# Editing a nanobody against methionine--tRNA ligase

The target is methionine--tRNA ligase, possibly a single domain of it: MNFGDKMDINVKLEDFQKIDMRVGKIKEVKDIEGSKNLYHLIIDLGDKEYNSVAGIANAYKKEELIGKKVIVITNLEPRKIRGILSNCMILAAVDNDKISLLTIDKDLNVGSKIF

The starting nanobody, numbered sequentially like the target, is: QVQLVESGGGLVQPGGSLRLSCAASGSISSILRVGWYRQAPGKQRELVAHIIGRDFTKYADSVKGRFTISRDNAKNTVYLQMNSLKPEDTAVYYCNEGDTWLGLFIPPGEYEDASWGQGTQVTVSS

This is the structural model for those sequences.
Amino acid sequence: MNFGDKMDINVKLEDFQKIDMRVGKIKEVKDIEGSKNLYHLIIDLGDKEYNSVAGIANAYKKEELIGKKVIVITNLEPRKIRGILSNCMILAAVDNDKISLLTIDKDLNVGSKIF
Amino acid sequence: QVQLVESGGGLVQPGGSLRLSCAASGSISSILRVGWYRQAPGKQRELVAHIIGRDFTKYADSVKGRFTISRDNAKNTVYLQMNSLKPEDTAVYYCNEGDTWLGLFIPPGEYEDASWGQGTQVTVSS
Repeated sequence: MNFGDKMDINVKLEDFQKIDMRVGKIKEVKDIEGSKNLYHLIIDLGDKEYNSVAGIANAYKKEELIGKKVIVITNLEPRKIRGILSNCMILAAVDNDKISLLTIDKDLNVGSKIF
Repeated sequence: QVQLVESGGGLVQPGGSLRLSCAASGSISSILRVGWYRQAPGKQRELVAHIIGRDFTKYADSVKGRFTISRDNAKNTVYLQMNSLKPEDTAVYYCNEGDTWLGLFIPPGEYEDASWGQGTQVTVSS
């Protein structure tokens, strides 16, 4: 078996629609003990606050993250990372070693759905 | 049910090179993300390098320019090429596999349910 088994090059619309994505707002950014690269994010999604762990500390300072609106996948299976139950994932683009978080172009309310 | 097995460690002189291998010991459906960690006596396990798919690699500052992580899809193996080795690189080296869906750019060994093998010893000594 090869690494990165060939993925279907065409994704069915119904499979894409299983992913719940929303506009979230980062309310808090905490360091994680023992990690230089990870942040613990508290993200407001309108219905409640969610936890996310993200390896973006080399790309973003805390002050530029607080208040930032981001695109969030809300329905991934939760996982524990360094004692934190991460129950959503923020989205980013990457080019080599550069990371840029996805955000909304025109302002919309927290909880707005992504299609 | 899949475990990654580390190999390729050994004793080398300062300035020497080693190539570590991280290979699946059972059947796997996909390996999208692999991290290399190391642990020296009396120190915490630390991330050395990780690779996601074919496009994204990250290195600890202490190894940048000296170590290269790569993958060989035909052999289901991830390598860590270690050049210009220093005594400070002496450690047991571990590899770990995970998926990318549970967190943005999180190396696999950061998950609490990560499993750890026996590792491979690298000793850099004159």

Nothing here is measured in a laboratory: the structures are computed, and every effect is judged from the predicted interface.

## E110K

The reference, meaning the best design so far, is initially the starting nanobody. Its E110, in CDR3, rests against target L38 and forms a salt bridge with target R82. What happens when lysine takes its place?

The edit is expected to reduce affinity, and the reference stands. No reliable pose emerges for this design. Lysine probably replaces an attraction to R82 with repulsion between like charges.

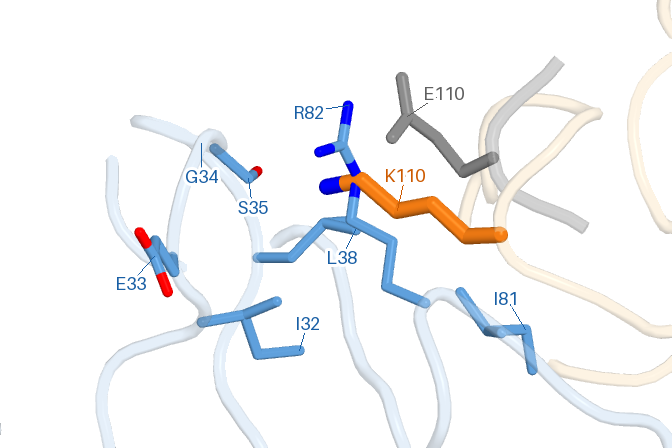
E110K is overlaid on the reference pose near target L38, I81 and R82, with the old side chain gray, the new one orange and target residues blue. Throughout, dashed lines are the polar contacts of just the one model drawn; the text follows the consensus of the predictions, so the two can differ.

## S30T/E112R

Binder S30, in CDR1, grazes target G4 and D5. Binder E112, in CDR3, packs against target K80, pairs with it backbone to backbone, and hydrogen-bonds to the backbone of G83. How do threonine and arginine fare here?

Together they are predicted to destabilize the complex, so neither is kept. The binding pose becomes uncertain. Arginine may be unwelcome beside the target's positive K80 and R82, but the two edits cannot be judged separately.

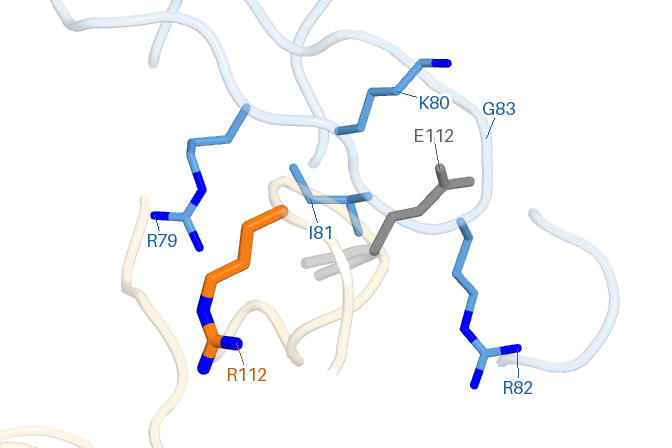
E112R is overlaid on the reference pose beside target R79 through G83.

## S29G

Binder S29, in CDR1, makes no lasting contact with the target. Does removing its side chain matter?

Predicted affinity is essentially unchanged, and the reference keeps serine. Glycine makes no lasting contact either, which suggests that the interface asks little of this side chain.

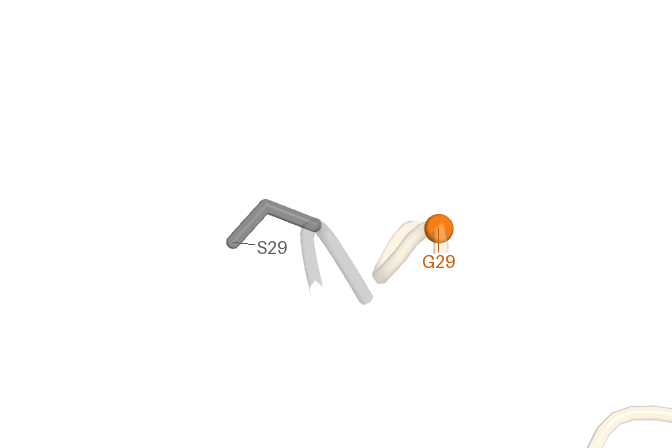
S29G is shown with the old binder overlaid on the new pose and no target residue close enough to draw.

## T100P

Binder T100, in CDR3, only brushes target M89. Can proline substitute for it?

This design is expected to have reduced affinity and is set aside. It has no dependable pose. So light a contact hardly explains the loss; more likely, proline's ring and missing backbone NH disturb the shape of the loop.

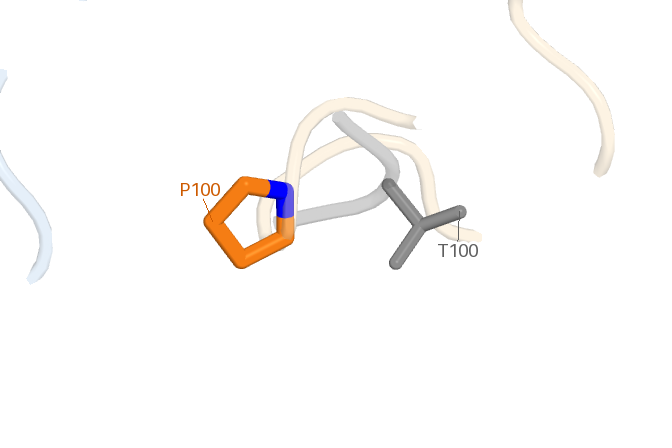
T100P is shown with no target residue close enough to draw.

## I106V

Binder I106, in CDR3, lies against target V53 and I81. What follows from shortening it by a methyl group?

Valine is predicted to stabilize the complex, and this design becomes the reference. It keeps those partners and adds target L38 and A54. Binder F105 now reaches target I56 and binder E110 packs against R82, while binder L104 loses its packing with A54 and I56. The smaller side chain may let the loop settle more snugly into this hydrophobic patch.

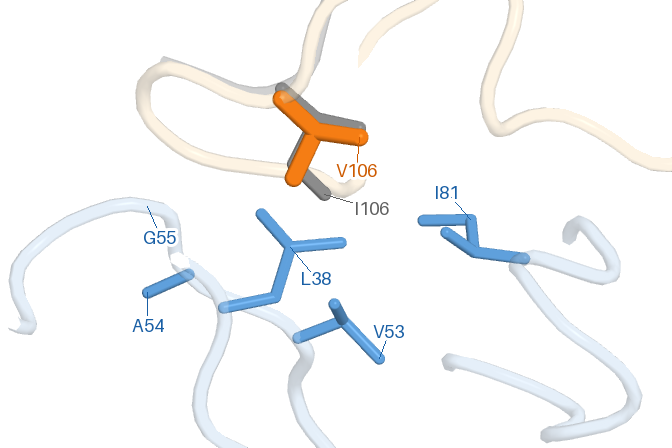
I106V is shown among target L38, V53, A54, G55 and I81.

## E110D

Binder E110 now touches target L38 and holds R82 through packing, a backbone hydrogen bond and the salt bridge. Aspartate has the same charge on a shorter side chain. Is it an equivalent?

A large reduction in affinity is expected, so glutamate stays. The design cannot be placed on the target with confidence. Since lysine also fares poorly, the position seems to need both negative charge and enough length to reach R82 while lying against L38.

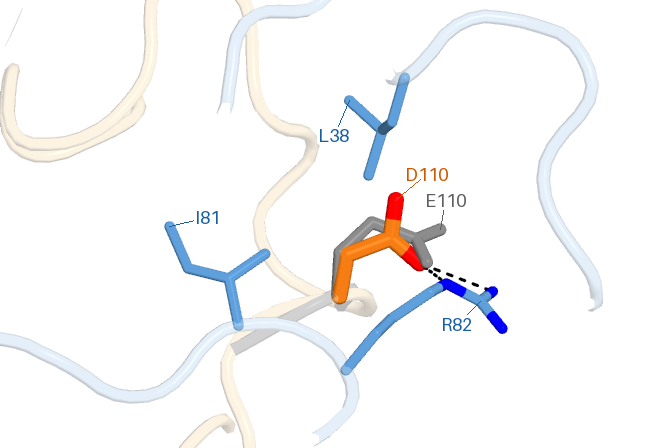
E110D is shown near target L38, I81 and R82.

## L102I

Binder L102, in CDR3, contacts target L76 through R79 and S86 through C88, and its backbone hydrogen-bonds to S86. What does moving its branch point closer to the backbone do?

The edit is expected to enhance affinity and joins I106V in the reference. Isoleucine retains target L76, R79, S86, N87 and C88 but gives up E77, P78 and the hydrogen bond, and binder L104 loses target A92. These contacts do not explain the gain. Branching at the beta carbon may favor a backbone shape that suits the site.

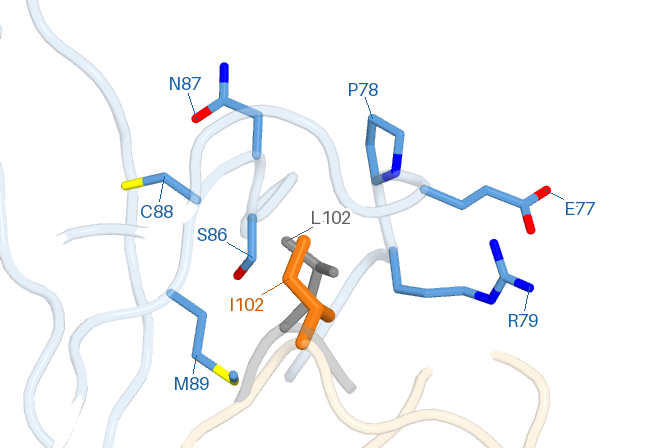
L102I is shown beside target E77 through R79 and S86 through M89.

## P107F

Binder P107, in CDR3, makes only glancing contact with target L38. What does a phenylalanine ring do here?

It is predicted to destabilize the complex severely, and proline is retained. No trustworthy pose is found. Proline may matter for holding a bend in the loop, or the aromatic ring may be too bulky for the space beside L38.

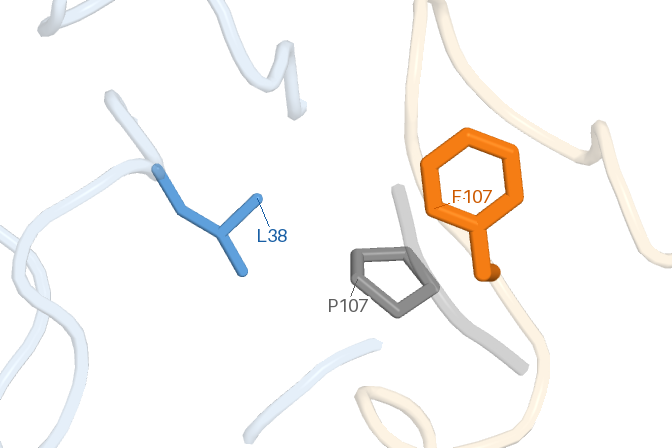
P107F is shown next to target L38.

## F105L/E112D

In CDR3, binder F105 covers target G55, I56, A92, V94 and I99, while binder E112 packs against target K80 and pairs with its backbone. How does the design respond to a smaller side chain at each position?

The pair is expected to enhance affinity, and both edits enter the reference. L105 keeps only target V94 and I99. D112 preserves the hold on K80 and adds hydrogen bonds to the backbone of R82 and G83. Binder L104 regains target A54. In CDR2, binder D55 forms a backbone hydrogen bond with target N96, and binder K58 trades its bond to target G55 for packing against N37.

Aspartate may be a good length for securing the target's loop, and leucine may let the binder shift its seating. Neither edit is tested alone, so the credit belongs to the pair.

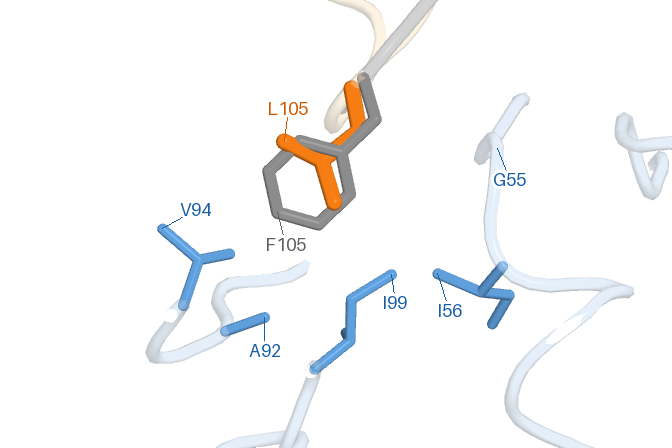
F105L is shown beside target G55, I56, A92, V94 and I99.

## L32N

Binder L32, in CDR1, has no persistent partner on the target. What is the effect of making it polar?

The complex is predicted to be about as stable as before, and the reference remains. Asparagine also finds no persistent partner. A hydrogen bond appears between the backbone of binder D99 and target R79, without evident benefit.

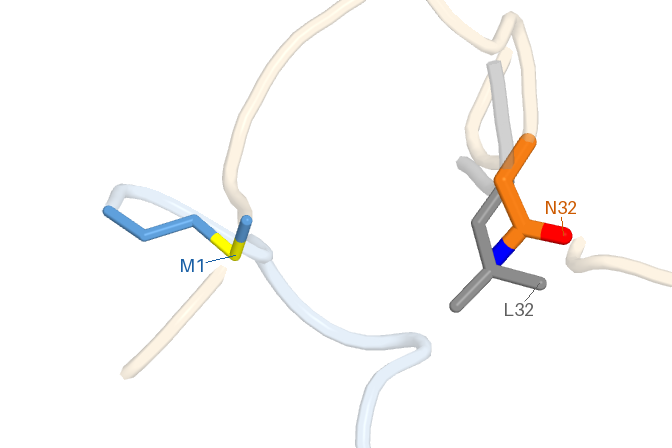
L32N is shown near target M1.

## S30Y

In the current reference, binder S30 sits against target F3. How does tyrosine behave beside that aromatic neighbor?

Affinity is expected to fall sharply, and the edit is dropped. Y30 makes no stable target contact. Binder D55 and L104 lose their backbone hydrogen bonds with target N96 and V53, respectively, and binder K58 leaves target N37. Losses so widely spread suggest that the large ring shifts the binder's overall placement.

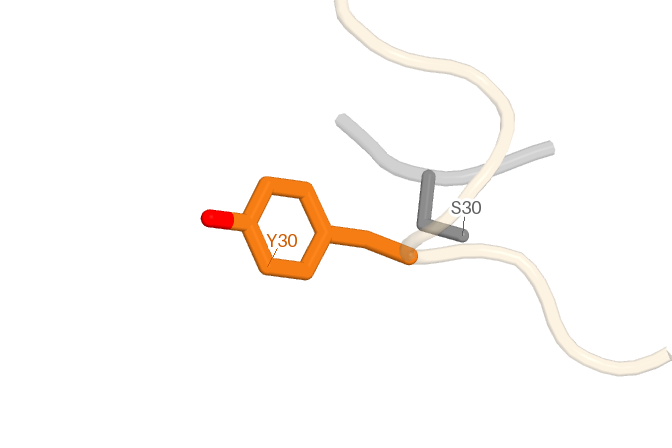
S30Y is shown with the old binder overlaid on the new pose and no target residue close enough to draw.

## S30I/I102W

Binder S30 touches target F3, and binder I102 nestles among target L76, R79, S86, N87 and C88. What comes of larger hydrophobic residues at both positions?

The combination is predicted to destabilize the complex and is not carried forward. I30 fails to keep the contact with F3, while W102 holds on to only L76 and R79. Tryptophan may be too broad to fit against S86 through C88, though either edit could account for the decline.

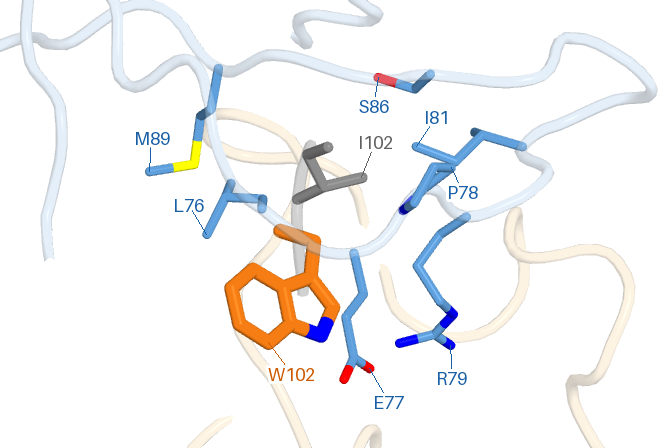
I102W is shown near target L76 through R79, I81, S86 and M89.

## Y111P

Binder Y111, in CDR3, lies across target R79 and I81. How does proline compare?

A marked destabilization of the complex is predicted, leaving the reference as it is. The pose is no longer well defined. Proline removes the aromatic surface and probably also distorts the backbone between binder E110 and D112, both of which hydrogen-bond to the target's backbone.

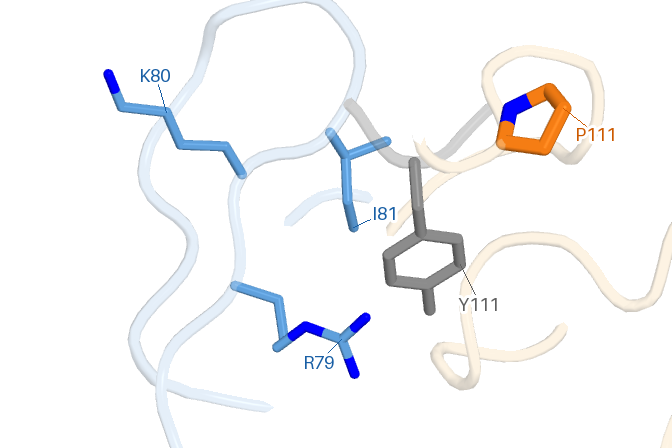
Y111P is overlaid on the reference pose beside target R79, K80 and I81.

## R54K

Binder R54, in CDR2, just skims target D5. Does it matter which positive residue sits here?

Little change in affinity is expected, and arginine stays. Lysine has no consistent target contact, so the faint encounter with D5 probably contributes little.

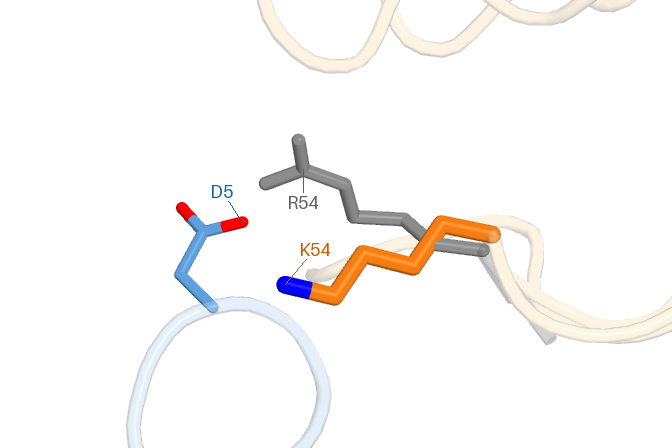
R54K is shown near target D5.

## I102L

Binder I102 contacts target L76, R79 and S86 through C88. What happens if leucine returns, now that F105L/E112D is in place?

The reversal is expected to reduce affinity, so isoleucine remains. Leucine recovers target P78 and the hydrogen bond to S86 but loses R79. Binder N73, in the framework, meets target F3, and the backbone of binder D99 bonds to R79. Isoleucine is thus preferred in both backgrounds. Leucine does touch R79 in the earlier one, so side-chain shape is a likelier explanation than that contact.

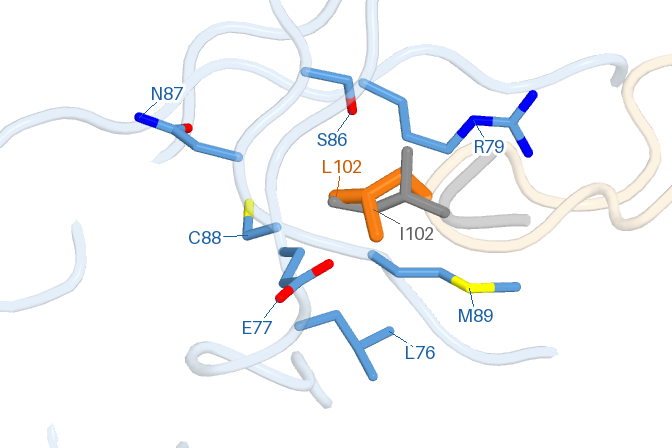
I102L is shown beside target L76, E77, R79 and S86 through M89.

## L32S/D112T

Binder L32 has no regular target contact. Binder D112 packs against target K80 and hydrogen-bonds to the backbone of K80, R82 and G83. How do two neutral hydroxyl side chains perform?

This design is predicted to form a less stable complex and is passed over. S32 remains without a partner. T112 keeps aspartate's contacts and bonds further to the K80 backbone; binder T100 gains a hydrogen bond to target R79, while binder K58 loses target N37. Removing a negative charge beside this basic loop may be the cost, although L32S could contribute.

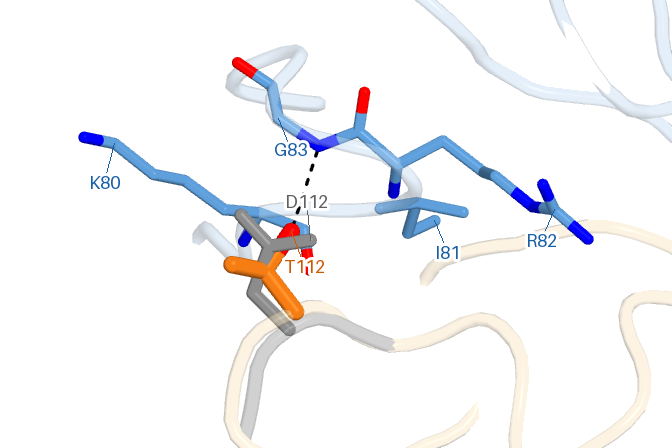
D112T is shown beside target K80, I81, R82 and G83.

## L104V

Binder L104, in CDR3, packs against target A54, I90 and A92 and pairs with the backbone of V53 and G55. What changes with the shorter valine?

Expected affinity stays about level, and the reference keeps leucine. Valine retains A54, I90 and the bond to G55, loses A92 and the bond to V53, and picks up M89. Binder L105 gains target G55. These exchanges appear to offset one another.

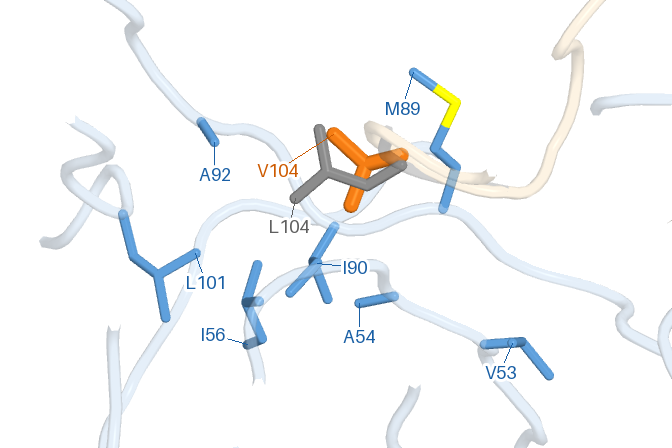
L104V is shown among target V53, A54, I56, M89, I90, A92 and L101.

## The best design

The best design carries L102I, F105L, I106V and E112D, which together are expected to enhance affinity greatly over the start, with a confidently predicted interface: QVQLVESGGGLVQPGGSLRLSCAASGSISSILRVGWYRQAPGKQRELVAHIIGRDFTKYADSVKGRFTISRDNAKNTVYLQMNSLKPEDTAVYYCNEGDTWIGLLVPPGEYDDASWGQGTQVTVSS

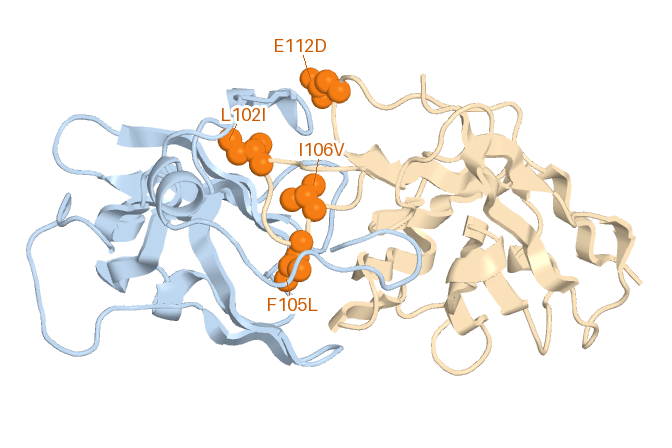
The whole final complex is shown with the target pale blue, the binder pale orange and the side chains that differ from the start as orange spheres.

## What this target wants from a binder

The predictions favor an interface carried by CDR3, with moderately sized aliphatic residues along one stretch. Isoleucine at binder position 102 fits between target L76, R79 and S86 through C88. Leucine or valine at 104 covers A54 and I90 while bonding to the G55 backbone. Leucine at 105, tested only alongside E112D, meets V94 and I99, and valine at 106 sits among L38, V53, A54 and I81.

Against the target's basic segment from R79 to G83, the predictions favor acidic residues flanking an aromatic one. Binder E110 reaches R82, Y111 covers R79 and I81, D112 secures the backbone, and the unedited D113 forms a salt bridge with R79.

Further support comes from binder D55 and T57 at target N96, K58 at N37, N73 at G4 and D5, and a small serine at position 30 against F3. Binder positions 29, 32 and 54 tolerate the single edits tried.

The predictions argue against shortening or reversing the charge at binder position 110, introducing proline at 100 or 111, replacing P107 with phenylalanine, and placing tyrosine at 30. Tryptophan at 102 and loss of the acid at 112 also look unfavorable, though that evidence comes only from paired edits.